User: The target is a histidine kinase from Sphingomonas melonis, possibly a single domain of it: MLSSRCPSQGDAARFFELLANRLQLASTSIGTMMTAVAPIAMMSRRMRALAVVVADVVHFIETCAAKDASLKVYVALGFEDGQLVLGVGAEGEMVPAGSASAARGWRRASAIVQLLGGEAERGVDGERMVFGMTFPAGAAS
The starting binder is a nanobody: QVQLQESGGGLVQAGGSLRLSCAASGSHVILSDITWYRQAPGKQREWVATMPFHGSTSYASSVEGRFTLSRDNAKNTVYLQMNSLKPEDTAVYYCNLRRLNTDYWGQGTQVTVSS

Structure prediction before any mutation:
């Protein structure tokens, strides 16, 4: 077992890579899970809150998966000009979720993002979904 | 508003190299598909390379092995490294950024390859 030392630069990358792996293993719909996470030092409380957001978005994506789909899912985290950007995307065979189901699935994730001082948005186009979340510098540290 | 600025074009002799840059403002490249196109005078715009935000980059057969697309999320910038340039590569090169299914375009940068 590795040391339980306090987090430092790069902890967000490892944390979200492990989270993504667990989400893939728990899913019958995700064939490929990829991460692109910058080495960002982040407080454990914030990482856990963002983990809930990522899990909620991935679960929503799973509810849109077509029968026997093998989705490609991506989790991306980066930092630019004082903003932290978290993204979750999916490609593959999907079915339309009911509009009420889609609204509820996104609503919780976006509410948590707002509580953390960020903004949430989404784009859906054919067999592709992209969910973006941005946080100002004060919220990100 | 999202703005893209291409740079790094110029005149170079055949066999030479150039690195094009596409700097984004008002949007983040981390969640974006990045595509380079080029257009020679009197010709239709030609796809060159695409880097989806999920990381699998693809290239037109005419440039594969000579061009490399990369991104630097911290600088919010995308690069097209062009090696072994040929006169046929002469064109205006355009950067396209697609974020949340909306396309944004730069103004283009001229690349001229002399024999």
């Amino acid at each position: 077992m590795l040391s339980s030392r306090c987090p430092s630069q790069g902890d967000a990358a490892r944390f979200f890579e492990l989270l993504a792996n667990r989400l893939q293993l728990a899913s019958t719909s995700i064939g490929t899970m990829m991460t692109a996470v910058a080495p960002i030092a982040m407080m454990s409380r914030r990482m856990r809150a963002l983990a809930v957001v990522v899990a909620d978005v991935v679960h929503f994506i799973e509810t849109c998966a077509a029968k026997d789909a093998s989705l490609k899912v991506y989790v991306a985290l980066g930092f630019e000009d004082g903003q932290l950007v978290l993204g979750v995307g999916a490609e593959g065979e999907m079915v339309p979720a009911g509009s009420a189901s889609a609204a509820r699935g996104w609503r919780r994730a976006s509410a948590i993002v707002q509580l953390l001082g960020g903004e949430a948005e989404r784009g859906v186009d054919g067999e592709r979904m992209v969910f973006g979340m941005t946080f100002p510098a004060g919220a990100a540290s | 508003q999202v703005q893209l600025q291409e740079s790094g074009g110029g005149l170079v002799q055949a066999g030479g190299s150039l690195r094009l840059s596409c700097a984004a403002s008002g949007s983040h490249v981390i969640l974006s598909d990045i595509t380079w196109y080029r257009q020679a005078p009197g010709k239709q715009r030609e796809w060159v390379a695409t880097m989806p935000f999920h990381g699998s980059t693809s290239y037109a057969s005419s440039v594969e092995g000579r061009f490399t697309l990369s991104r630097d999320n911290a600088k919010n910038t995308v690069y097209l490294q062009m090696n072994s340039l040929k006169p046929e590569d002469t064109a205006v090169y355009y950067c396209n950024l697609r974020r949340l299914n909306t396309d944004y375009w730069g103004q283009g940068t001229q690349v001229t390859v002399s024999s």
Where is the site?

Reply: It lies mainly on the target's β-strands, within residues 72–91 and 121–134, though the starting nanobody has no reliable placement. Nanobody numbering is sequential, not an antibody scheme. All structures and outcomes here are computed from modelled complexes, not measured.

User: What does H54D do, in CDR2?

Reply: It ranks worse than the start. Neither histidine nor aspartate gives a dependable pose, so contacts cannot explain the difference.

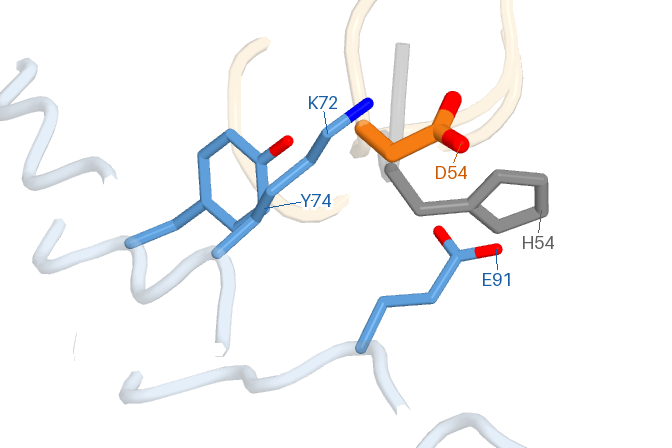
H54D near target K72, Y74 and E91, with the old binder laid onto the new pose (old side chain gray, new orange, target residues blue). Here and below, any dashes link polar atoms that lie close in one sampled model; a bond that most other predictions lack is treated as absent in the text.

User: And I30L/F53I/R99Y, spread across the CDRs?

Reply: This variant comes out far ahead in the prediction and becomes the incumbent. A definite pose emerges. In CDR1, L30 lies against target A76, L77 and V85, and its backbone hydrogen-bonds to target E80. In CDR2, I53 meets target Y74, while Y99 in CDR3 only grazes target E121. Aliphatic side chains plausibly suit these nonpolar patches, but no substitution can be credited alone.

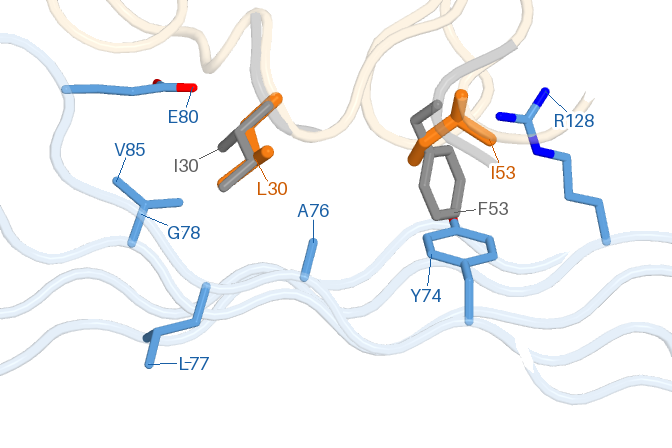
I30L and F53I with target Y74, A76, L77, E80 and V85.

User: What about H28T/L31Q/L100A?

Reply: Computed binding drops sharply, and the pose becomes uncertain. In the incumbent, H28 hydrogen-bonds to target E80, L31 covers target V85 and G87, and L100 rests on target E121, R122 and V130. Shortening two side chains and making the other polar probably sacrifices too much packing.

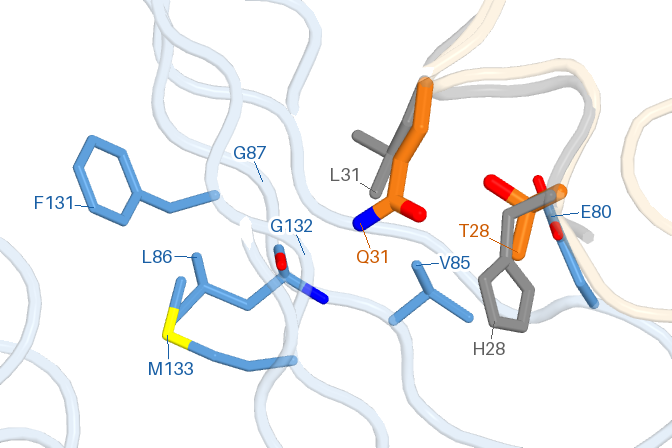
L31Q and H28T near target E80, V85 and G87, with the variant laid onto the earlier pose.

User: How does L100Y fare alone?

Reply: It ranks far worse. Leucine's contacts with target E121, R122 and V130 give way to no trustworthy pose. The larger ring may not be accommodated in this particular binder, though the contacts do not show why.

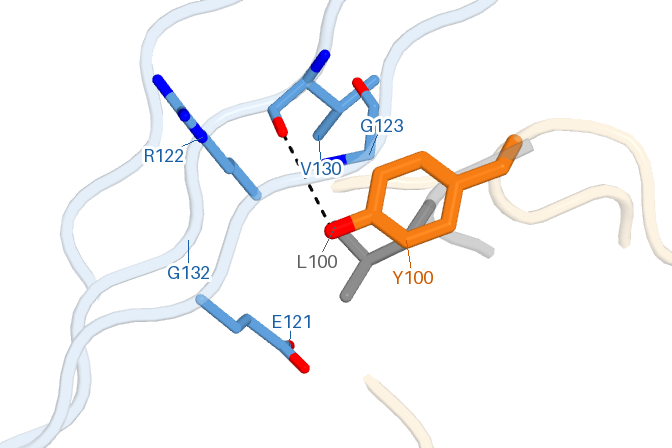
L100Y with target E121, R122, G123, V130 and G132.

User: And V29L/I53M/L100Y?

Reply: The modelled interface improves, making this the incumbent. Y100 keeps leucine's partners, extends over target G123, F131 and G132, and forms a backbone hydrogen bond with target R128. Glycines leave open surface on a strand, which can suit a flat ring. L29 makes a backbone hydrogen bond to target E80, which valine only brushed, and M53 reaches target G87 and V130 where isoleucine met Y74. Since L100Y alone ranks far worse, the tyrosine apparently depends on one or both accompanying substitutions.

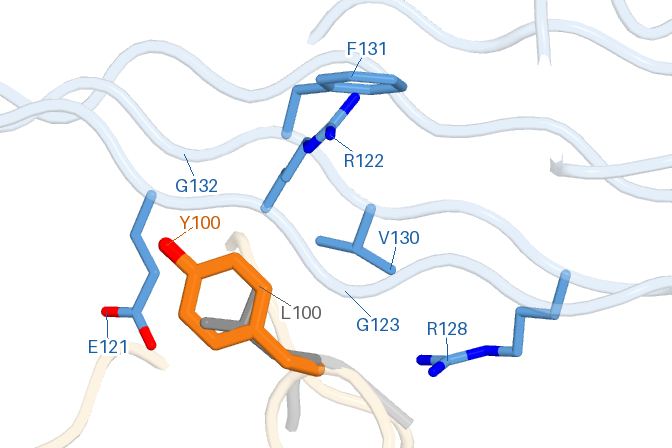
L100Y with target E121, R122, G123, R128, V130, F131 and G132.

User: What happens with L30R/H54Y/Y100L?

Reply: It comes out behind in the prediction. R30 gains a salt bridge to target E80 but loses leucine's contact with target V85. Y54, like histidine, touches target Y74 and hydrogen-bonds to E91. L100 retreats to target E121 and V130, giving up the backbone bond to R128. The lost packing may outweigh the new charge pair, though the effects cannot be separated.

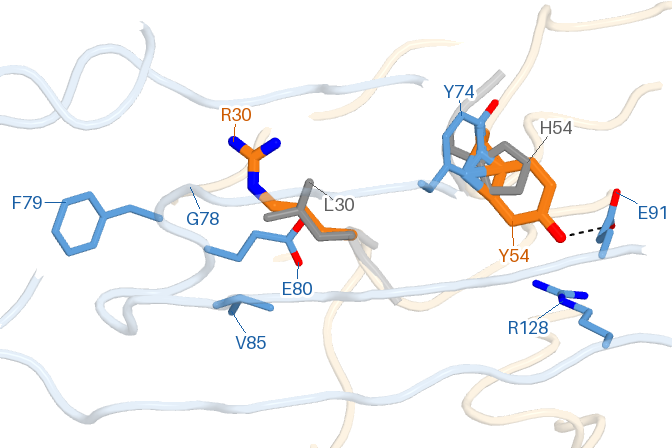
L30R and H54Y with target Y74, G78, E80, V85 and E91.

User: What about S32M in CDR1?

Reply: The modelled interface deteriorates badly, leaving no settled pose. Serine only skims target R128, so lost contacts explain little. A long methionine might disturb the loop's shape.

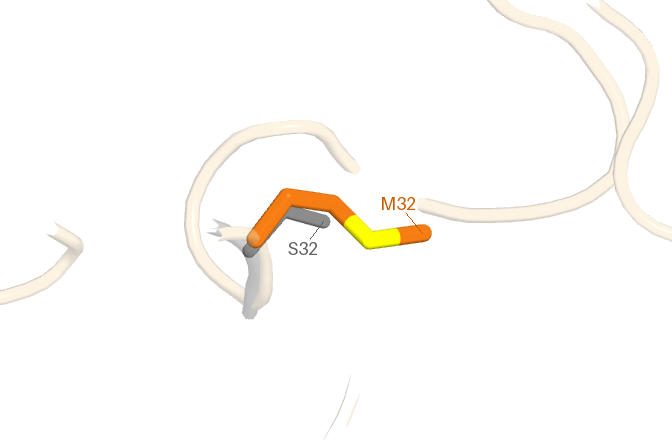
S32M with the variant laid onto the earlier pose, where no target residue is close enough to be drawn.

User: And its neighbor, D33Y?

Reply: This is expected to reduce affinity greatly. Aspartate forms a salt bridge with target R128, whereas the tyrosine variant cannot be placed reliably. Replacing a compact negative charge with a bulky neutral ring probably removes an anchor.

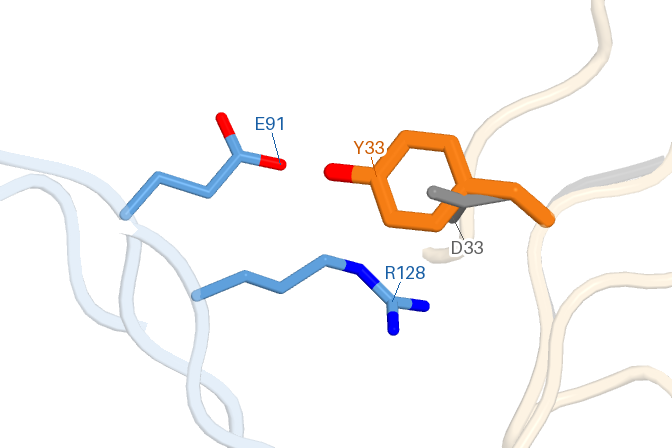
D33Y near target E91 and R128, with the variant laid onto the earlier pose.

User: How about H28Y/L31P/D33T?

Reply: The variant ranks far worse and has no convincing pose. It replaces H28, which hydrogen-bonds to target E80 and Q83, L31, which sits on target V85, V130 and G132, and D33, the partner of target R128. Proline also restricts the backbone. Any of these could contribute.

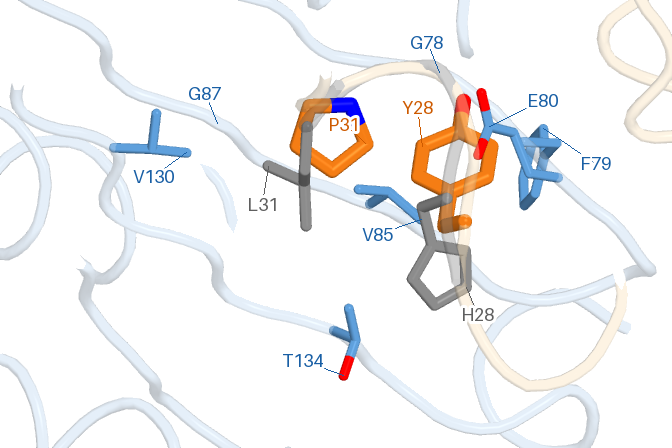
H28Y and L31P near target E80, V85, G87 and V130, with the variant laid onto the earlier pose.

User: What does D33N/H54Y/Y100D do?

Reply: Computed binding goes down steeply, and the placement is again unresolved. Asparagine keeps aspartate's size but lacks the charge for target R128. D100 trades the ring's broad contact for a small acid, potentially near target E121. H54's hydrogen bond to target E91 is also at stake, so the cause is ambiguous.

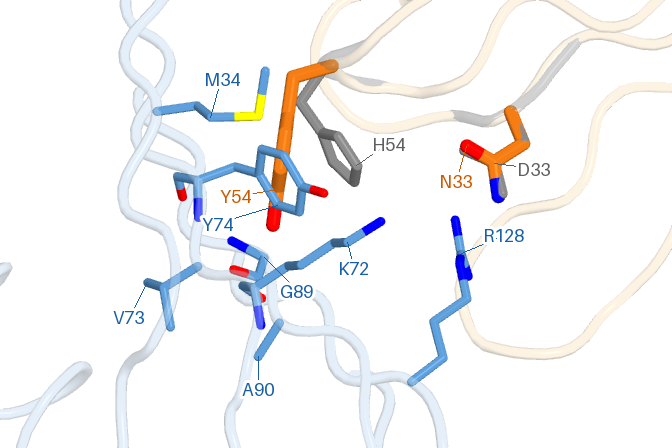
H54Y and D33N near target K72, Y74 and R128, with the variant laid onto the earlier pose.

User: What about L31T alone?

Reply: It falls far behind in the prediction, with no firm pose. Leucine fills the nonpolar patch formed by target V85, V130 and G132. Threonine is shorter and partly polar, so it probably covers that patch poorly.

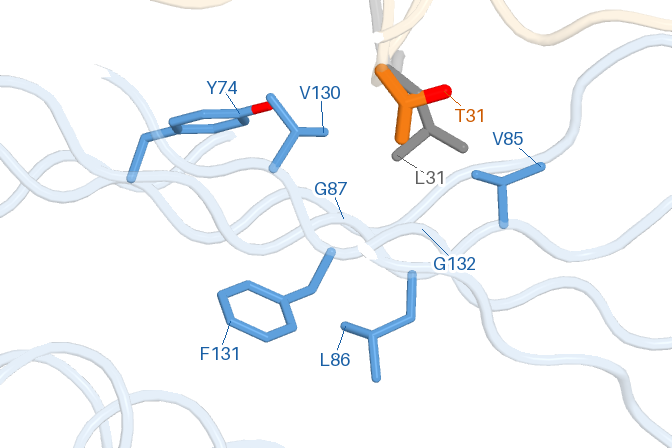
L31T with target V85, G87, V130 and G132.

User: And L31Q?

Reply: It too ranks far worse, and the pose is lost. Glutamine has the reach, but would bring a polar amide to target V85 and V130. This suggests that length alone cannot replace leucine's hydrophobic contact.

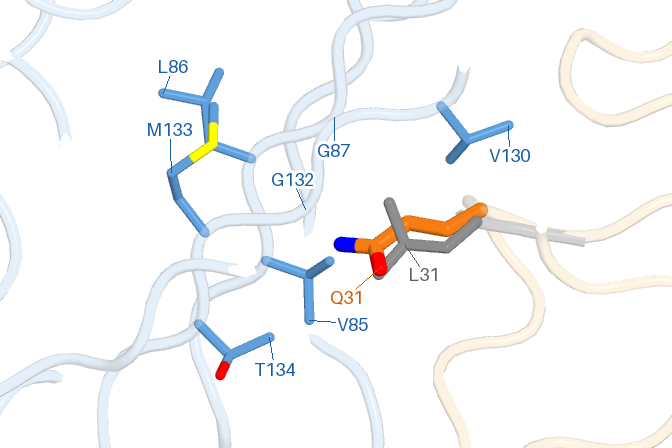
L31Q near target V85, V130 and G132, with the variant laid onto the earlier pose.

User: How does H54T fare?

Reply: It is expected to enhance affinity and becomes the incumbent. Threonine retains histidine's contact with target Y74 and hydrogen bond to E91, and adds packing against target K72 and E91. Binder R98 also gains a backbone hydrogen bond with target R128. A compact side chain with both a methyl and a hydroxyl seems to suit this mixed aromatic and charged surface.

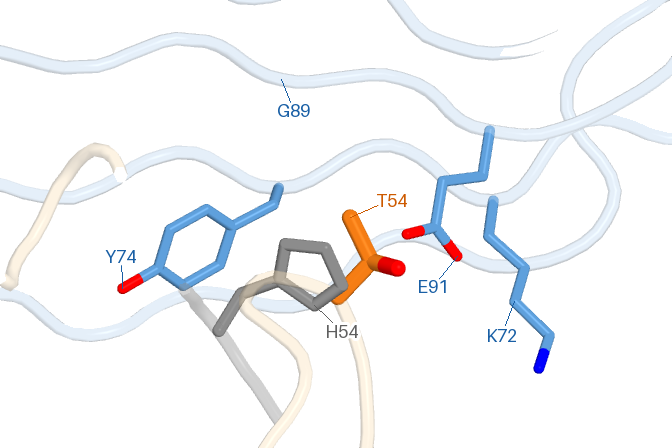
H54T with target K72, Y74, G89 and E91.

User: What about L29I/T54I/G55A?

Reply: The modelled interface deteriorates greatly, although a pose remains. I29 keeps the backbone bond to target E80. I54 adds contact with target G89 and A90 but cannot hydrogen-bond to E91, and A55 just brushes target M34, where glycine had no steady contact. Binder R98 loses its backbone bond with target R128, while binder N101 gains a bond to the backbone of target V124. Leaving E91 without its polar partner may be costly, as may replacing a flexible glycine, but neither is isolated.

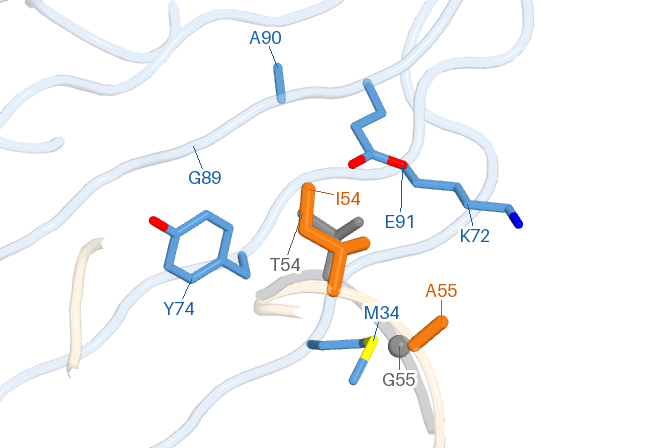
T54I and G55A with target M34, K72, Y74, G89, A90 and E91.

User: And L31I/D33E/M53S?

Reply: Computed binding falls a long way, with no credible pose. Isoleucine branches differently from the leucine on target V85, V130 and G132. Glutamate lengthens an acid that pairs with target R128 but also lies near the like-charged target E91. Serine is probably too small to replace methionine against target Y74 and V130. The loss cannot be assigned to any one of them.

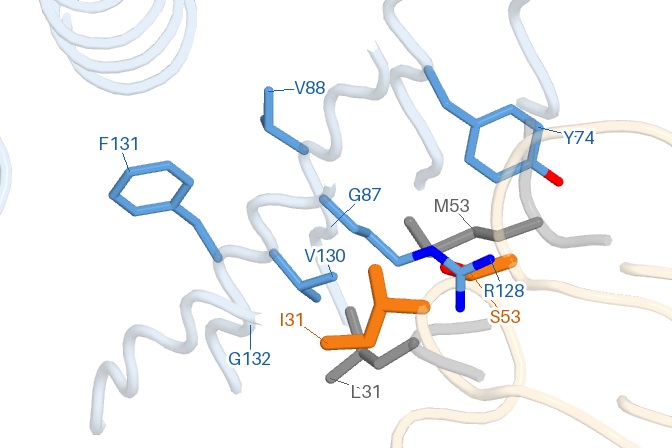
L31I and M53S near target Y74, G87, V130 and G132, with the variant laid onto the earlier pose.

User: Which design is best overall?

Reply: The incumbent from H54T, which carries V29L/I30L/F53M/H54T/R99Y/L100Y relative to the start. It ranks far better than the start and has a confidently predicted interface: QVQLQESGGGLVQAGGSLRLSCAASGSHLLLSDITWYRQAPGKQREWVATMPMTGSTSYASSVEGRFTLSRDNAKNTVYLQMNSLKPEDTAVYYCNLRYYNTDYWGQGTQVTVSS

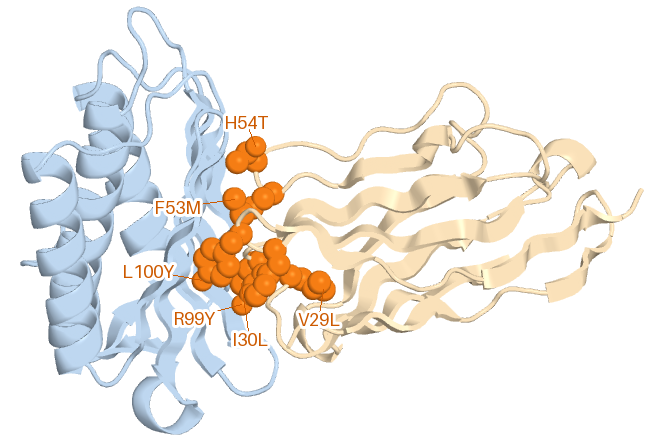
The final complex, with the target pale blue, the binder pale orange and side chains that differ from the start as orange spheres.

User: What does this target want from a binder?

Reply: The predictions favor hydrophobic cover of its strands, bordered by polar partners. Leucine at binder position 31, over target V85, V130 and G132, has direct support from single substitutions. L30 against target G78 and V85, and M53 against target Y74 and V130, extend that cover. Y100 spreads across target E121–G123, V130 and G132, but is favored only in the variants that also carry L29 and M53.

Around the edge, the predictions favor an aspartate at 33 for target R128 and a small hydrogen-bonding threonine at 54 for target E91. Binder H28 bonds to target E80 and Q83, the backbone at binder 29 and 30 engages target E80, and binder R98 and N101 pair with target D125 and R128, although none of these is tested alone.

They disfavor polar residues at 31 and bulky replacements at 32 or 33. Less certainly, because the substitutions come in groups, they also disfavor giving up packing at 30 or 100 for a charge, or the hydrogen bond at 54 for more hydrophobic contact.